# Varying a minibinder against a helix-turn-helix transcriptional regulator

The target is a helix-turn-helix transcriptional regulator from the Terrabacteria group.

Target sequence: MVLNAKNPKNYNYIRTLREWRAYKKMDKKAVAKALCVSESTYTRMENAPHKISIGNAVVLSKLFGCDMKEINFFE

Starting binder sequence: NDALRVLDEDLLDQLHQAAIEFARLSPEGVPEDPTFARLNQAQRRYVAVVERGEAATEAELREAKRNLRRALRELQRKVRRLRRAAQ

Co-folded model of the target and the binder:
Amino acid sequence: MVLNAKNPKNYNYIRTLREWRAYKKMDKKAVAKALCVSESTYTRMENAPHKISIGNAVVLSKLFGCDMKEINFFE
Amino acid sequence: NDALRVLDEDLLDQLHQAAIEFARLSPEGVPEDPTFARLNQAQRRYVAVVERGEAATEAELREAKRNLRRALRELQRKVRRLRRAAQ
């Protein structure tokens, strides 16, 4: 992904799943509960975000109150 | 071959990019959209087949990947139509 680093708001705010959870002050248990999955399943999602289903990705964006493009599922 | 038995990360990145753009262009009902739902199901099936490891045949791996590619193309076509409509 080639980004314009001169505008840090656009690039520094592409937070990973872990960073979004920390920003919302949620632990893994809380996010797992919202997704209706086990905490171990959620931990696997944070460790392999490219495996996250697009359905779960939509739920996560709604949970974090952000657009799905603002979550880095690919890095 | 050995490439079939690992997740195709480029393909998975493409489906996530299409889903991101679709969600941006479609205000409501993204999970209920049948094209989105078919891609979601195809993705889950593909990942499940790869995770079976040696228990999955090459034919099963190829079929799951082919079905995923087909569902991805359908969503990409829908995204292109929505993008043109937004111009």
């Amino acid at each position: 992904m080639v980004l314009n680093a001169k505008n840090p708001k656009n690039y520094n705010y592409i937070r990973t799943l872990r960073e979004w959870r920390a920003y919302k002050k949620m632990d893994k248990k809380a996010v797992a509960k919202a997704l209706c999955v086990s905490e171990s399943t959620y931990t696997r999602m944070e460790n392999a975000p490219h495996k996250i289903s697009i359905g779960n990705a939509v739920v996560l964006s709604k949970l974090f109150g952000c657009d799905m493009k603002e979550i880095n599922f690919f890095e | 071959n050995d490439a079939l038995r690992v997740l195709d990360e480029d393909l998975l990145d493409q489906l996530h990019q299409a889903a991101i753009e679709f969600a941006r262009l479609s205000p409501e009902g993204v999970p209920e959209d049948p094209t989105f739902a078919r891609l979601n199901q195809a993705q889950r099936r593909y990942v499940a087949v790869v995770e079976r490891g040696e228990a999955a045949t090459e034919a099963e791996l190829r079929e799951a990947k082919r079905n995923l590619r087909r569902a991805l193309r359908e969503l990409q076509r829908k995204v292109r139509r929505l993008r043109r409509a937004a111009q």

Every structure and outcome here is a computed prediction, not a measurement.

1. Is there any binding benefit from changing leucine 15 to proline? Prediction: None, it's a severe liability. Leu15 sits in the binder's first helix and rests against the target's Ile54, and with proline there the binder has no reliable modelled position. Proline lacks the backbone NH that a helix uses for hydrogen bonding, so it may distort the helix as well as remove a hydrophobic contact. The starting design remains the current lead.

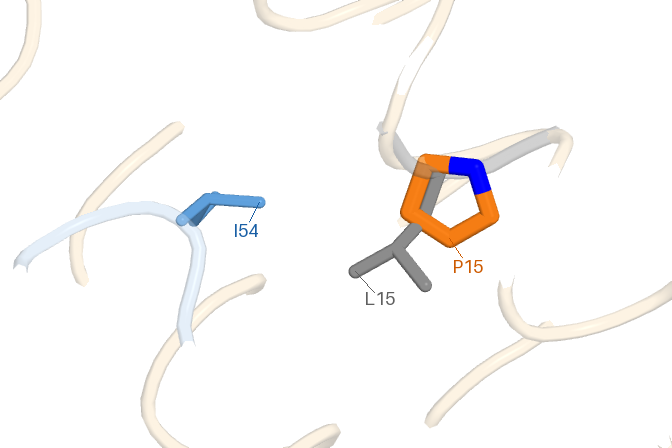
Leucine 15 to proline, overlaid on the earlier design's pose near target Ile54, with the old side chain in gray, the new one in orange and the target in blue. Throughout, dashed lines are the polar contacts of just the one model drawn; the discussion ignores those that don't recur across predictions.

2. Does the leucine 15 to phenylalanine variant lose affinity for the target? Prediction: Yes, a great deal. Leucine's contact with target Ile54 again gives way to an uncertain binding arrangement. Phenylalanine is hydrophobic and compatible with a helix, so the likely trouble is shape, with a broad ring fitting poorly into the space that leucine fills. Leu15 stays.

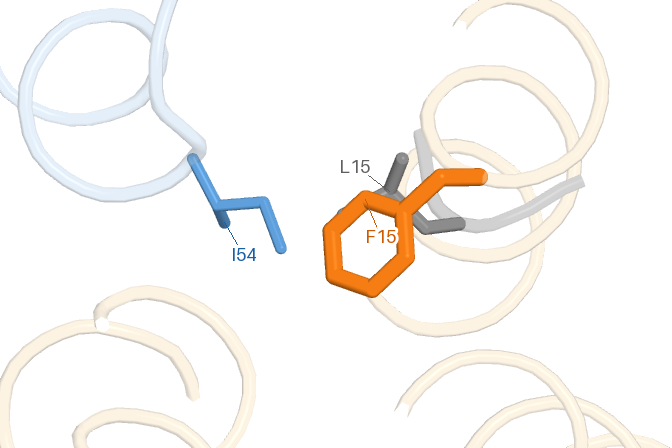
Leucine 15 to phenylalanine, beside target Ile54.

3. Is the glutamine 17 to glutamate variant a gain, a loss, or neutral for binding? Prediction: Neutral. Gln17, in the first helix, only grazes target Phe74, whereas glutamate lies against it. Elsewhere, binder His16 picks up a contact with target His50, and binder Asn40 gains a hydrogen bond to the backbone of target Ile54. These added contacts bring no clear advantage, and the substitution is not kept.

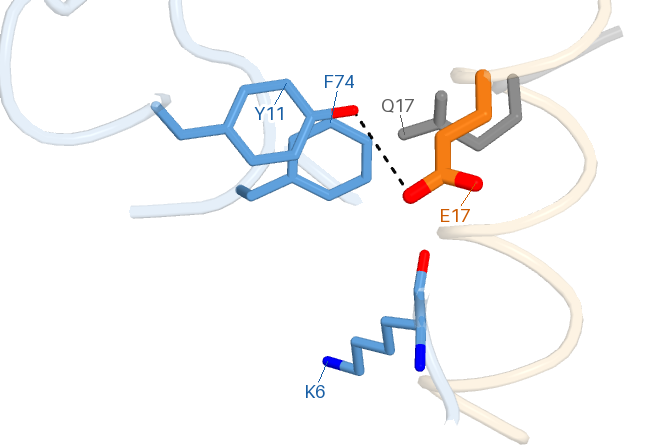
Glutamine 17 to glutamate, with target Lys6, Tyr11 and Phe74.

4. Does changing phenylalanine 36 to leucine reduce binding to the target? Prediction: Yes, it reduces it sharply. From the binder's second helix, Phe36 covers target Ile54, Gly55 and Val58, while the leucine variant cannot be placed with any certainty. Glycine has no side chain and leaves room for a ring to lie close, and the smaller leucine probably cannot span the same patch. Phe36 stays.

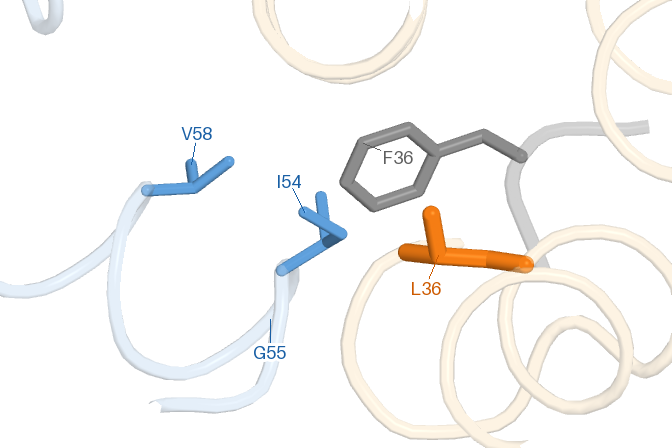
Phenylalanine 36 to leucine, with target Ile54, Gly55 and Val58.

5. A quick check on alanine 23 to tyrosine: gain, loss, or wash? Prediction: Loss. Ala23, in the first helix, makes only glancing contact with target Met68. A larger side chain could in principle extend that contact, but the tyrosine variant yields no dependable model of the complex. There may be too little room for the ring, and Ala23 is retained.

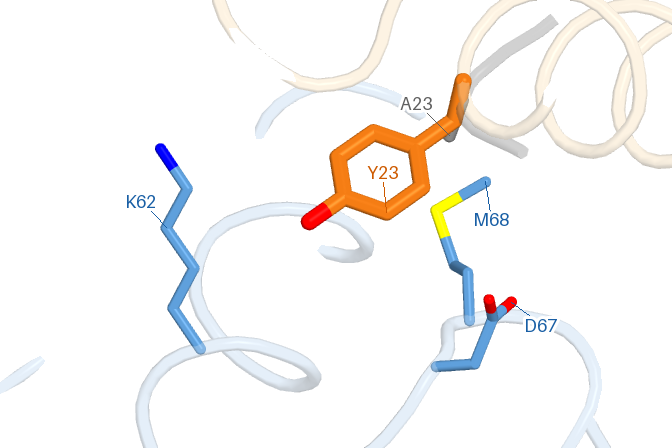
Alanine 23 to tyrosine, with target Lys62, Asp67 and Met68.

6. Does binding benefit from changing asparagine 40 to aspartate? Prediction: Yes, there is a computed benefit. Asn40, in the second helix, sits against target Ile54 and hydrogen-bonds to the backbone of Gly55. Aspartate does the same and adds a hydrogen bond to target Ser53. A target helix begins here, and the exposed NH groups at the start of a helix often suit a negative charge, which may contribute. The Asp40 variant becomes the current lead.

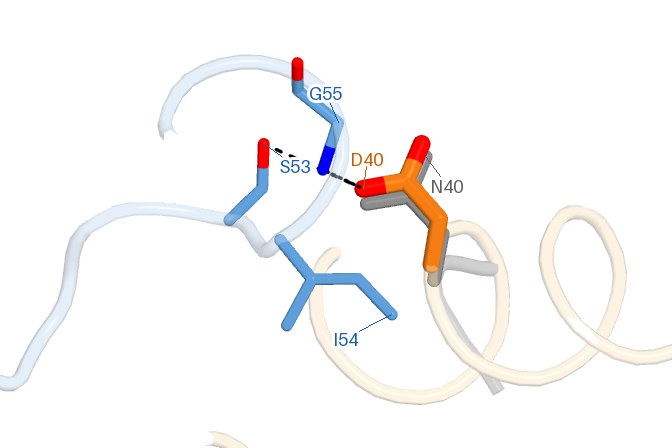
Asparagine 40 to aspartate, with target Ser53, Ile54 and Gly55.

7. Does the proline 31 to leucine variant lose affinity for the target? Prediction: No, it gains affinity. Pro31, in the loop between the binder's first and second helices, only brushes target Val58 and Lys62. Leucine settles onto Gly55 and Val58, probably enlarging the hydrophobic patch that binder Phe36 already covers. The gain comes even though binder Arg24 now lies near the like charge of target Lys69. Leu31 joins Asp40 in the current lead.

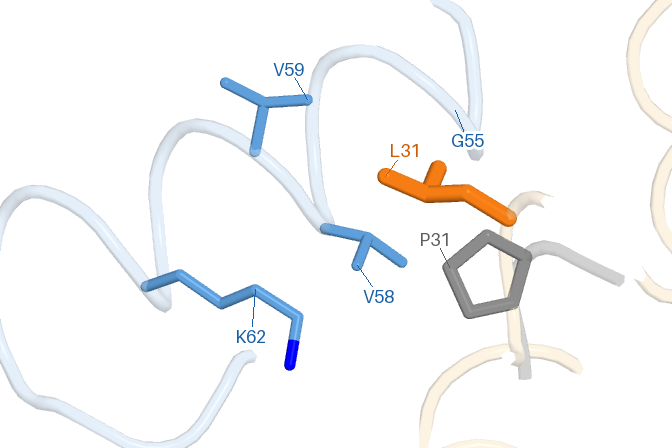
Proline 31 to leucine, with target Gly55, Val58, Val59 and Lys62.

8. Which binding label fits arginine 44 to threonine: gain, loss, or neutral? Prediction: Loss. Arg44, in the second helix, lies against target Ser53, which threonine scarcely reaches. Binder Val30 also loses its contact with target Val58. The short, branched side chain seems a poor replacement for arginine's long, flexible one, and the current lead is unchanged.

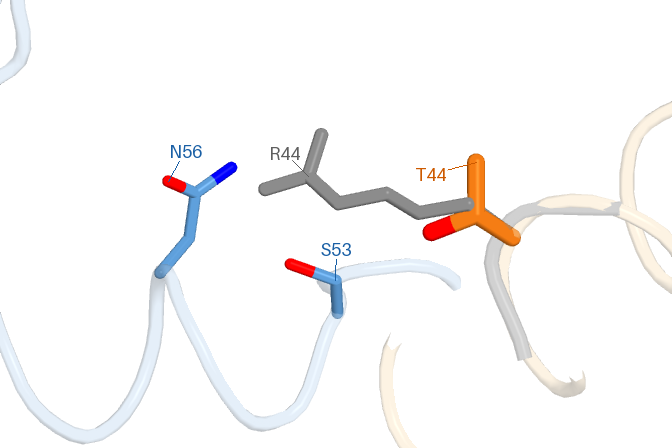
Arginine 44 to threonine, with target Ser53 and Asn56.

9. Does changing arginine 44 to serine reduce binding? Prediction: Yes, it reduces it. Like threonine, serine keeps only a trace of arginine's contact with target Ser53. This time the side chain is unbranched and no contact is lost elsewhere, which points to lost reach, or perhaps lost charge, as the shared problem. Arg44 stays.

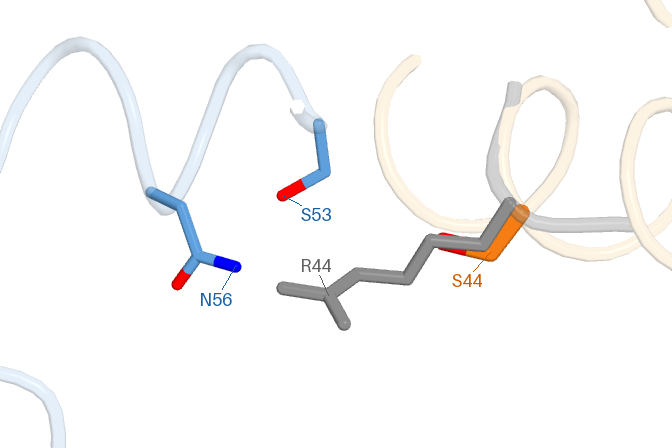
Arginine 44 to serine, with target Ser53 and Asn56.

10. A quick check on serine 26 to alanine: gain, loss, or wash? Prediction: Wash. Position 26 lies in a binder loop, where neither serine nor alanine makes a lasting contact with the target. The hydroxyl appears to matter little to the interface, and the current lead keeps Ser26.

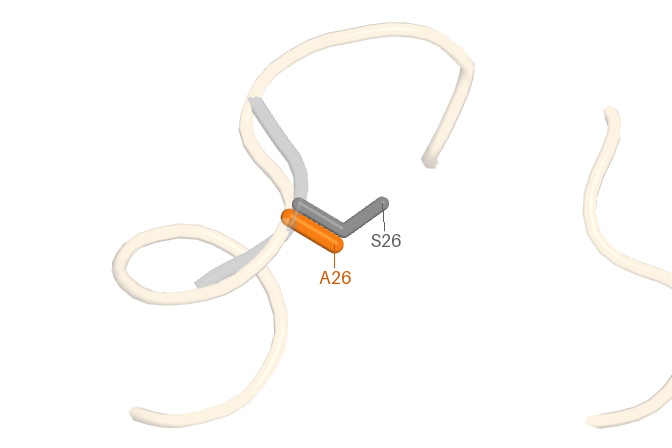
Serine 26 to alanine, with no target residue close enough to draw.

11. Is there any binding benefit from changing arginine 44 to phenylalanine? Prediction: None, it's a major liability. Arginine rests against target Ser53, but with phenylalanine the binder finds no convincing placement. Size alone is apparently not enough at this position. A rigid, nonpolar ring probably suits the polar surface less well than a side chain that can bend and donate hydrogen bonds. The substitution is dropped.

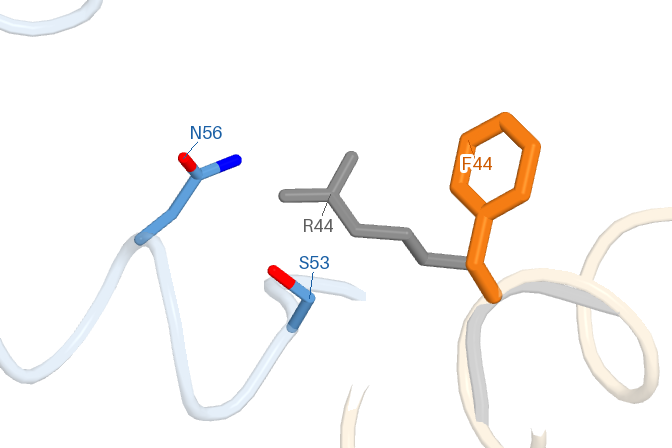
Arginine 44 to phenylalanine, overlaid on the earlier design's pose, with target Ser53 and Asn56.

12. Does the aspartate 40 to threonine variant lose affinity? Prediction: Yes, the loss is large. Binder Asp40 hydrogen-bonds to target Ser53 and the Gly55 backbone while touching Ile54, and with threonine the modelled complex becomes unreliable. Threonine is polar too, but it branches close to the backbone and its hydroxyl may fall short of those partners. Asp40 stays.

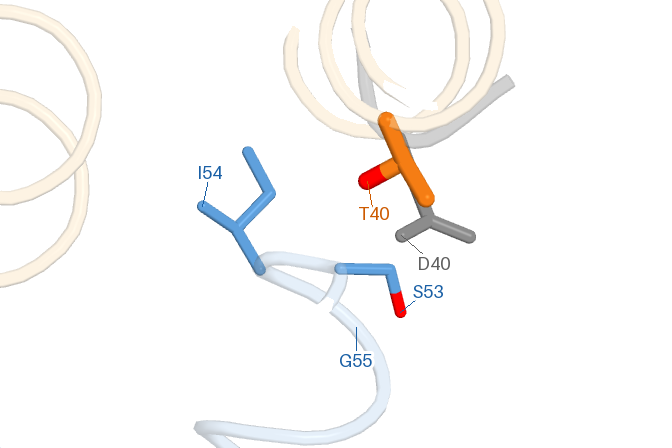
Aspartate 40 to threonine, with target Ser53, Ile54 and Gly55.

13. For binding, does leucine 39 to histidine count as a gain, a loss, or neutral? Prediction: Loss, and a heavy one. Leu39, in the second helix, is another of the binder's hydrophobic side chains around target Ile54. The histidine variant has no well-defined position on the target, plausibly because burying a polar ring among these nonpolar groups is costly. Leu39 is retained.

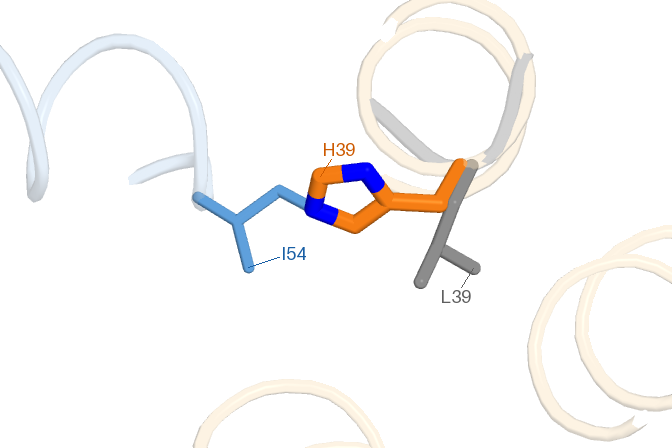
Leucine 39 to histidine, overlaid on the earlier design's pose, with target Ile54.

14. Does changing alanine 19 to serine reduce binding to the target? Prediction: No, binding holds. Ala19, in the first helix, touches target Ile54, and serine maintains that contact, presumably because it is nearly as small. Binder Arg24 also no longer sits close to target Lys69, but parting these like charges brings no clear net gain. The current lead keeps Ala19.

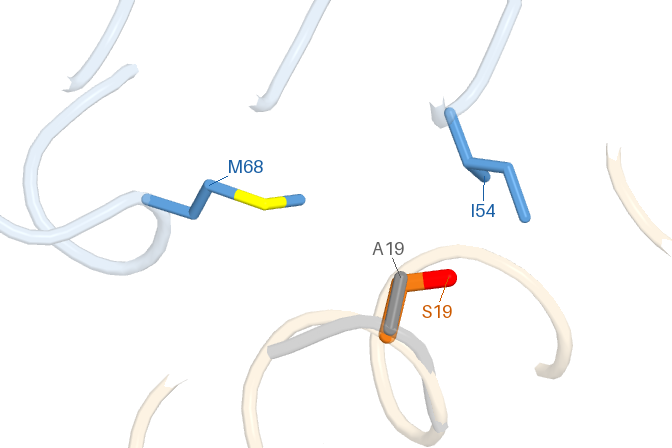
Alanine 19 to serine, with target Ile54 and Met68.

15. A quick check on aspartate 40 to asparagine: gain, loss, or wash? Prediction: Wash. The restored asparagine matches aspartate's contacts with target Ile54 and the Gly55 backbone, and it now also makes the Ser53 hydrogen bond that it lacked in the starting design. Read alongside trial 6, this suggests that the bond matters more than the charge. Binder Leu31, added since then, may seat the binder so that either residue can form it. Asp40 stays.

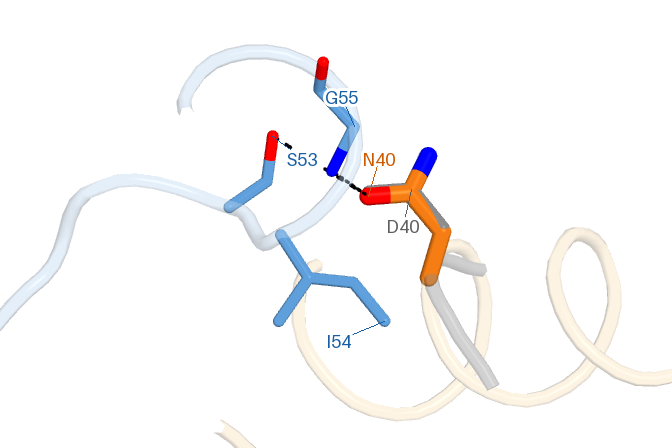
Aspartate 40 to asparagine, with target Ser53, Ile54 and Gly55.

16. Does changing glutamate 51 to tyrosine bring any binding benefit? Prediction: None, it's a liability. Glu51, in the binder's second helix, forms a salt bridge with the target's Lys51. Tyrosine is uncharged and merely skims target His50 and Lys51, which apparently does not make up for the lost charge pair. Glu51 is retained.

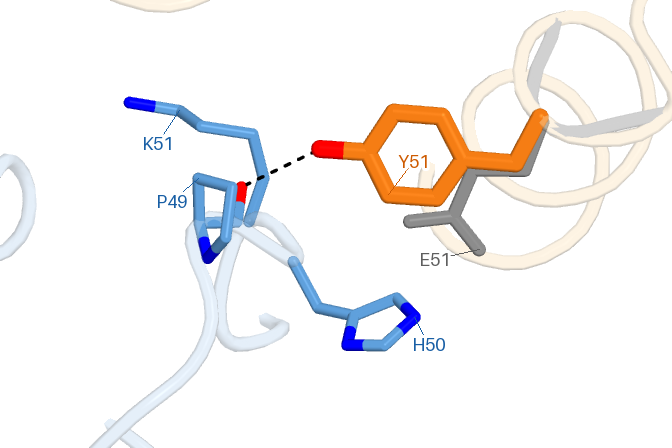
Glutamate 51 to tyrosine, with the old binder overlaid on the new pose, beside target Pro49, His50 and Lys51.

17. Does the aspartate 13 to arginine variant lose affinity for the target? Prediction: No, it gains a great deal. At this first-helix position, both aspartate and arginine lie against target Phe74. With arginine, binder Glu9 and Leu12 also meet that ring, and binder His16 gains a contact with target Ile54. Arginine's long chain and flat, positive tip generally suit aromatic rings, and they may help this stretch of helix sit more snugly. This variant becomes the current lead.

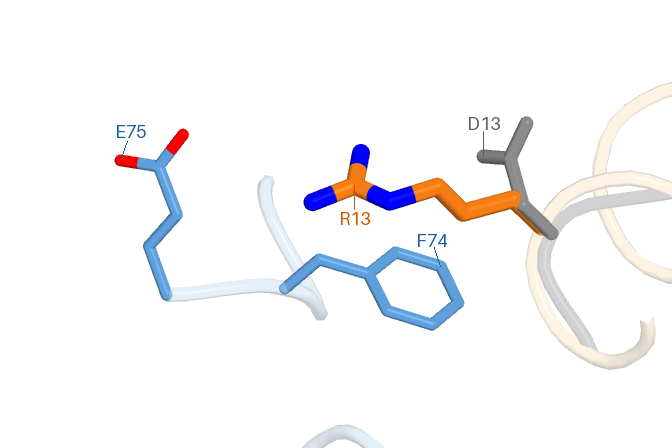
Aspartate 13 to arginine, with target Phe74 and Glu75.

The best design overall is the one from trial 17, which combines aspartate 13 to arginine, proline 31 to leucine and asparagine 40 to aspartate. Its predicted binding is far better than that of the starting design, and its interface is modelled with confidence.

Final binder sequence: NDALRVLDEDLLRQLHQAAIEFARLSPEGVLEDPTFARLDQAQRRYVAVVERGEAATEAELREAKRNLRRALRELQRKVRRLRRAAQ

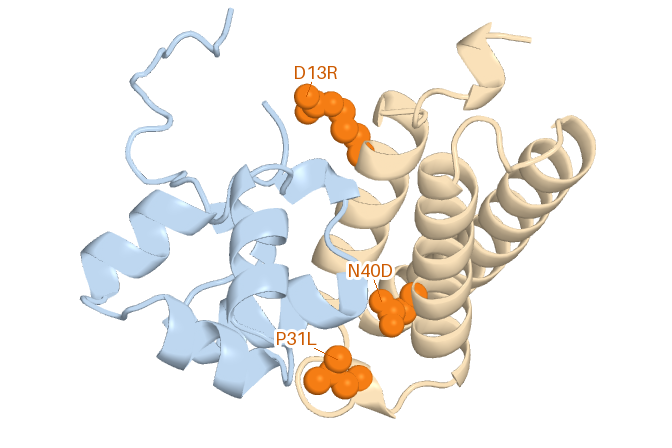
The whole final complex, with the target in pale blue, the binder in pale orange and the side chains that differ from the start as orange spheres.

So what does this target want from a binder? The predictions favor a closely fitted hydrophobic cover over target Ile54, Gly55 and Val58. On the binder, that means phenylalanine at 36 and leucine at 31 and 39, with a small residue such as alanine or serine at 19. Leucine is also preferred at 15, although its starting contact with Ile54 is not among those of the final model. Beside target Phe74, arginine at binder position 13 is strongly favored over aspartate, with binder Glu9, Leu12 and His16 gathered around the same ring.

Among the polar contacts, the predictions favor aspartate or, with Leu31 present, asparagine at binder position 40, hydrogen-bonded to target Ser53 and the Gly55 backbone. They also favor the long arginine at 44, which reaches Ser53, and glutamate at 51, which pairs with target Lys51. Binder Gln43 bonds to the backbone of target Ile52 and Ile54, and binder Ile20 rests on target Met68 and Lys69, though no trial tests either position.

The predictions argue against proline or phenylalanine at binder position 15, a bulky tyrosine at 23, the smaller leucine at 36 and a polar histidine at 39. They also disfavor threonine at 40, a short side chain or phenylalanine at 44, and trading the salt bridge at 51 for a tyrosine.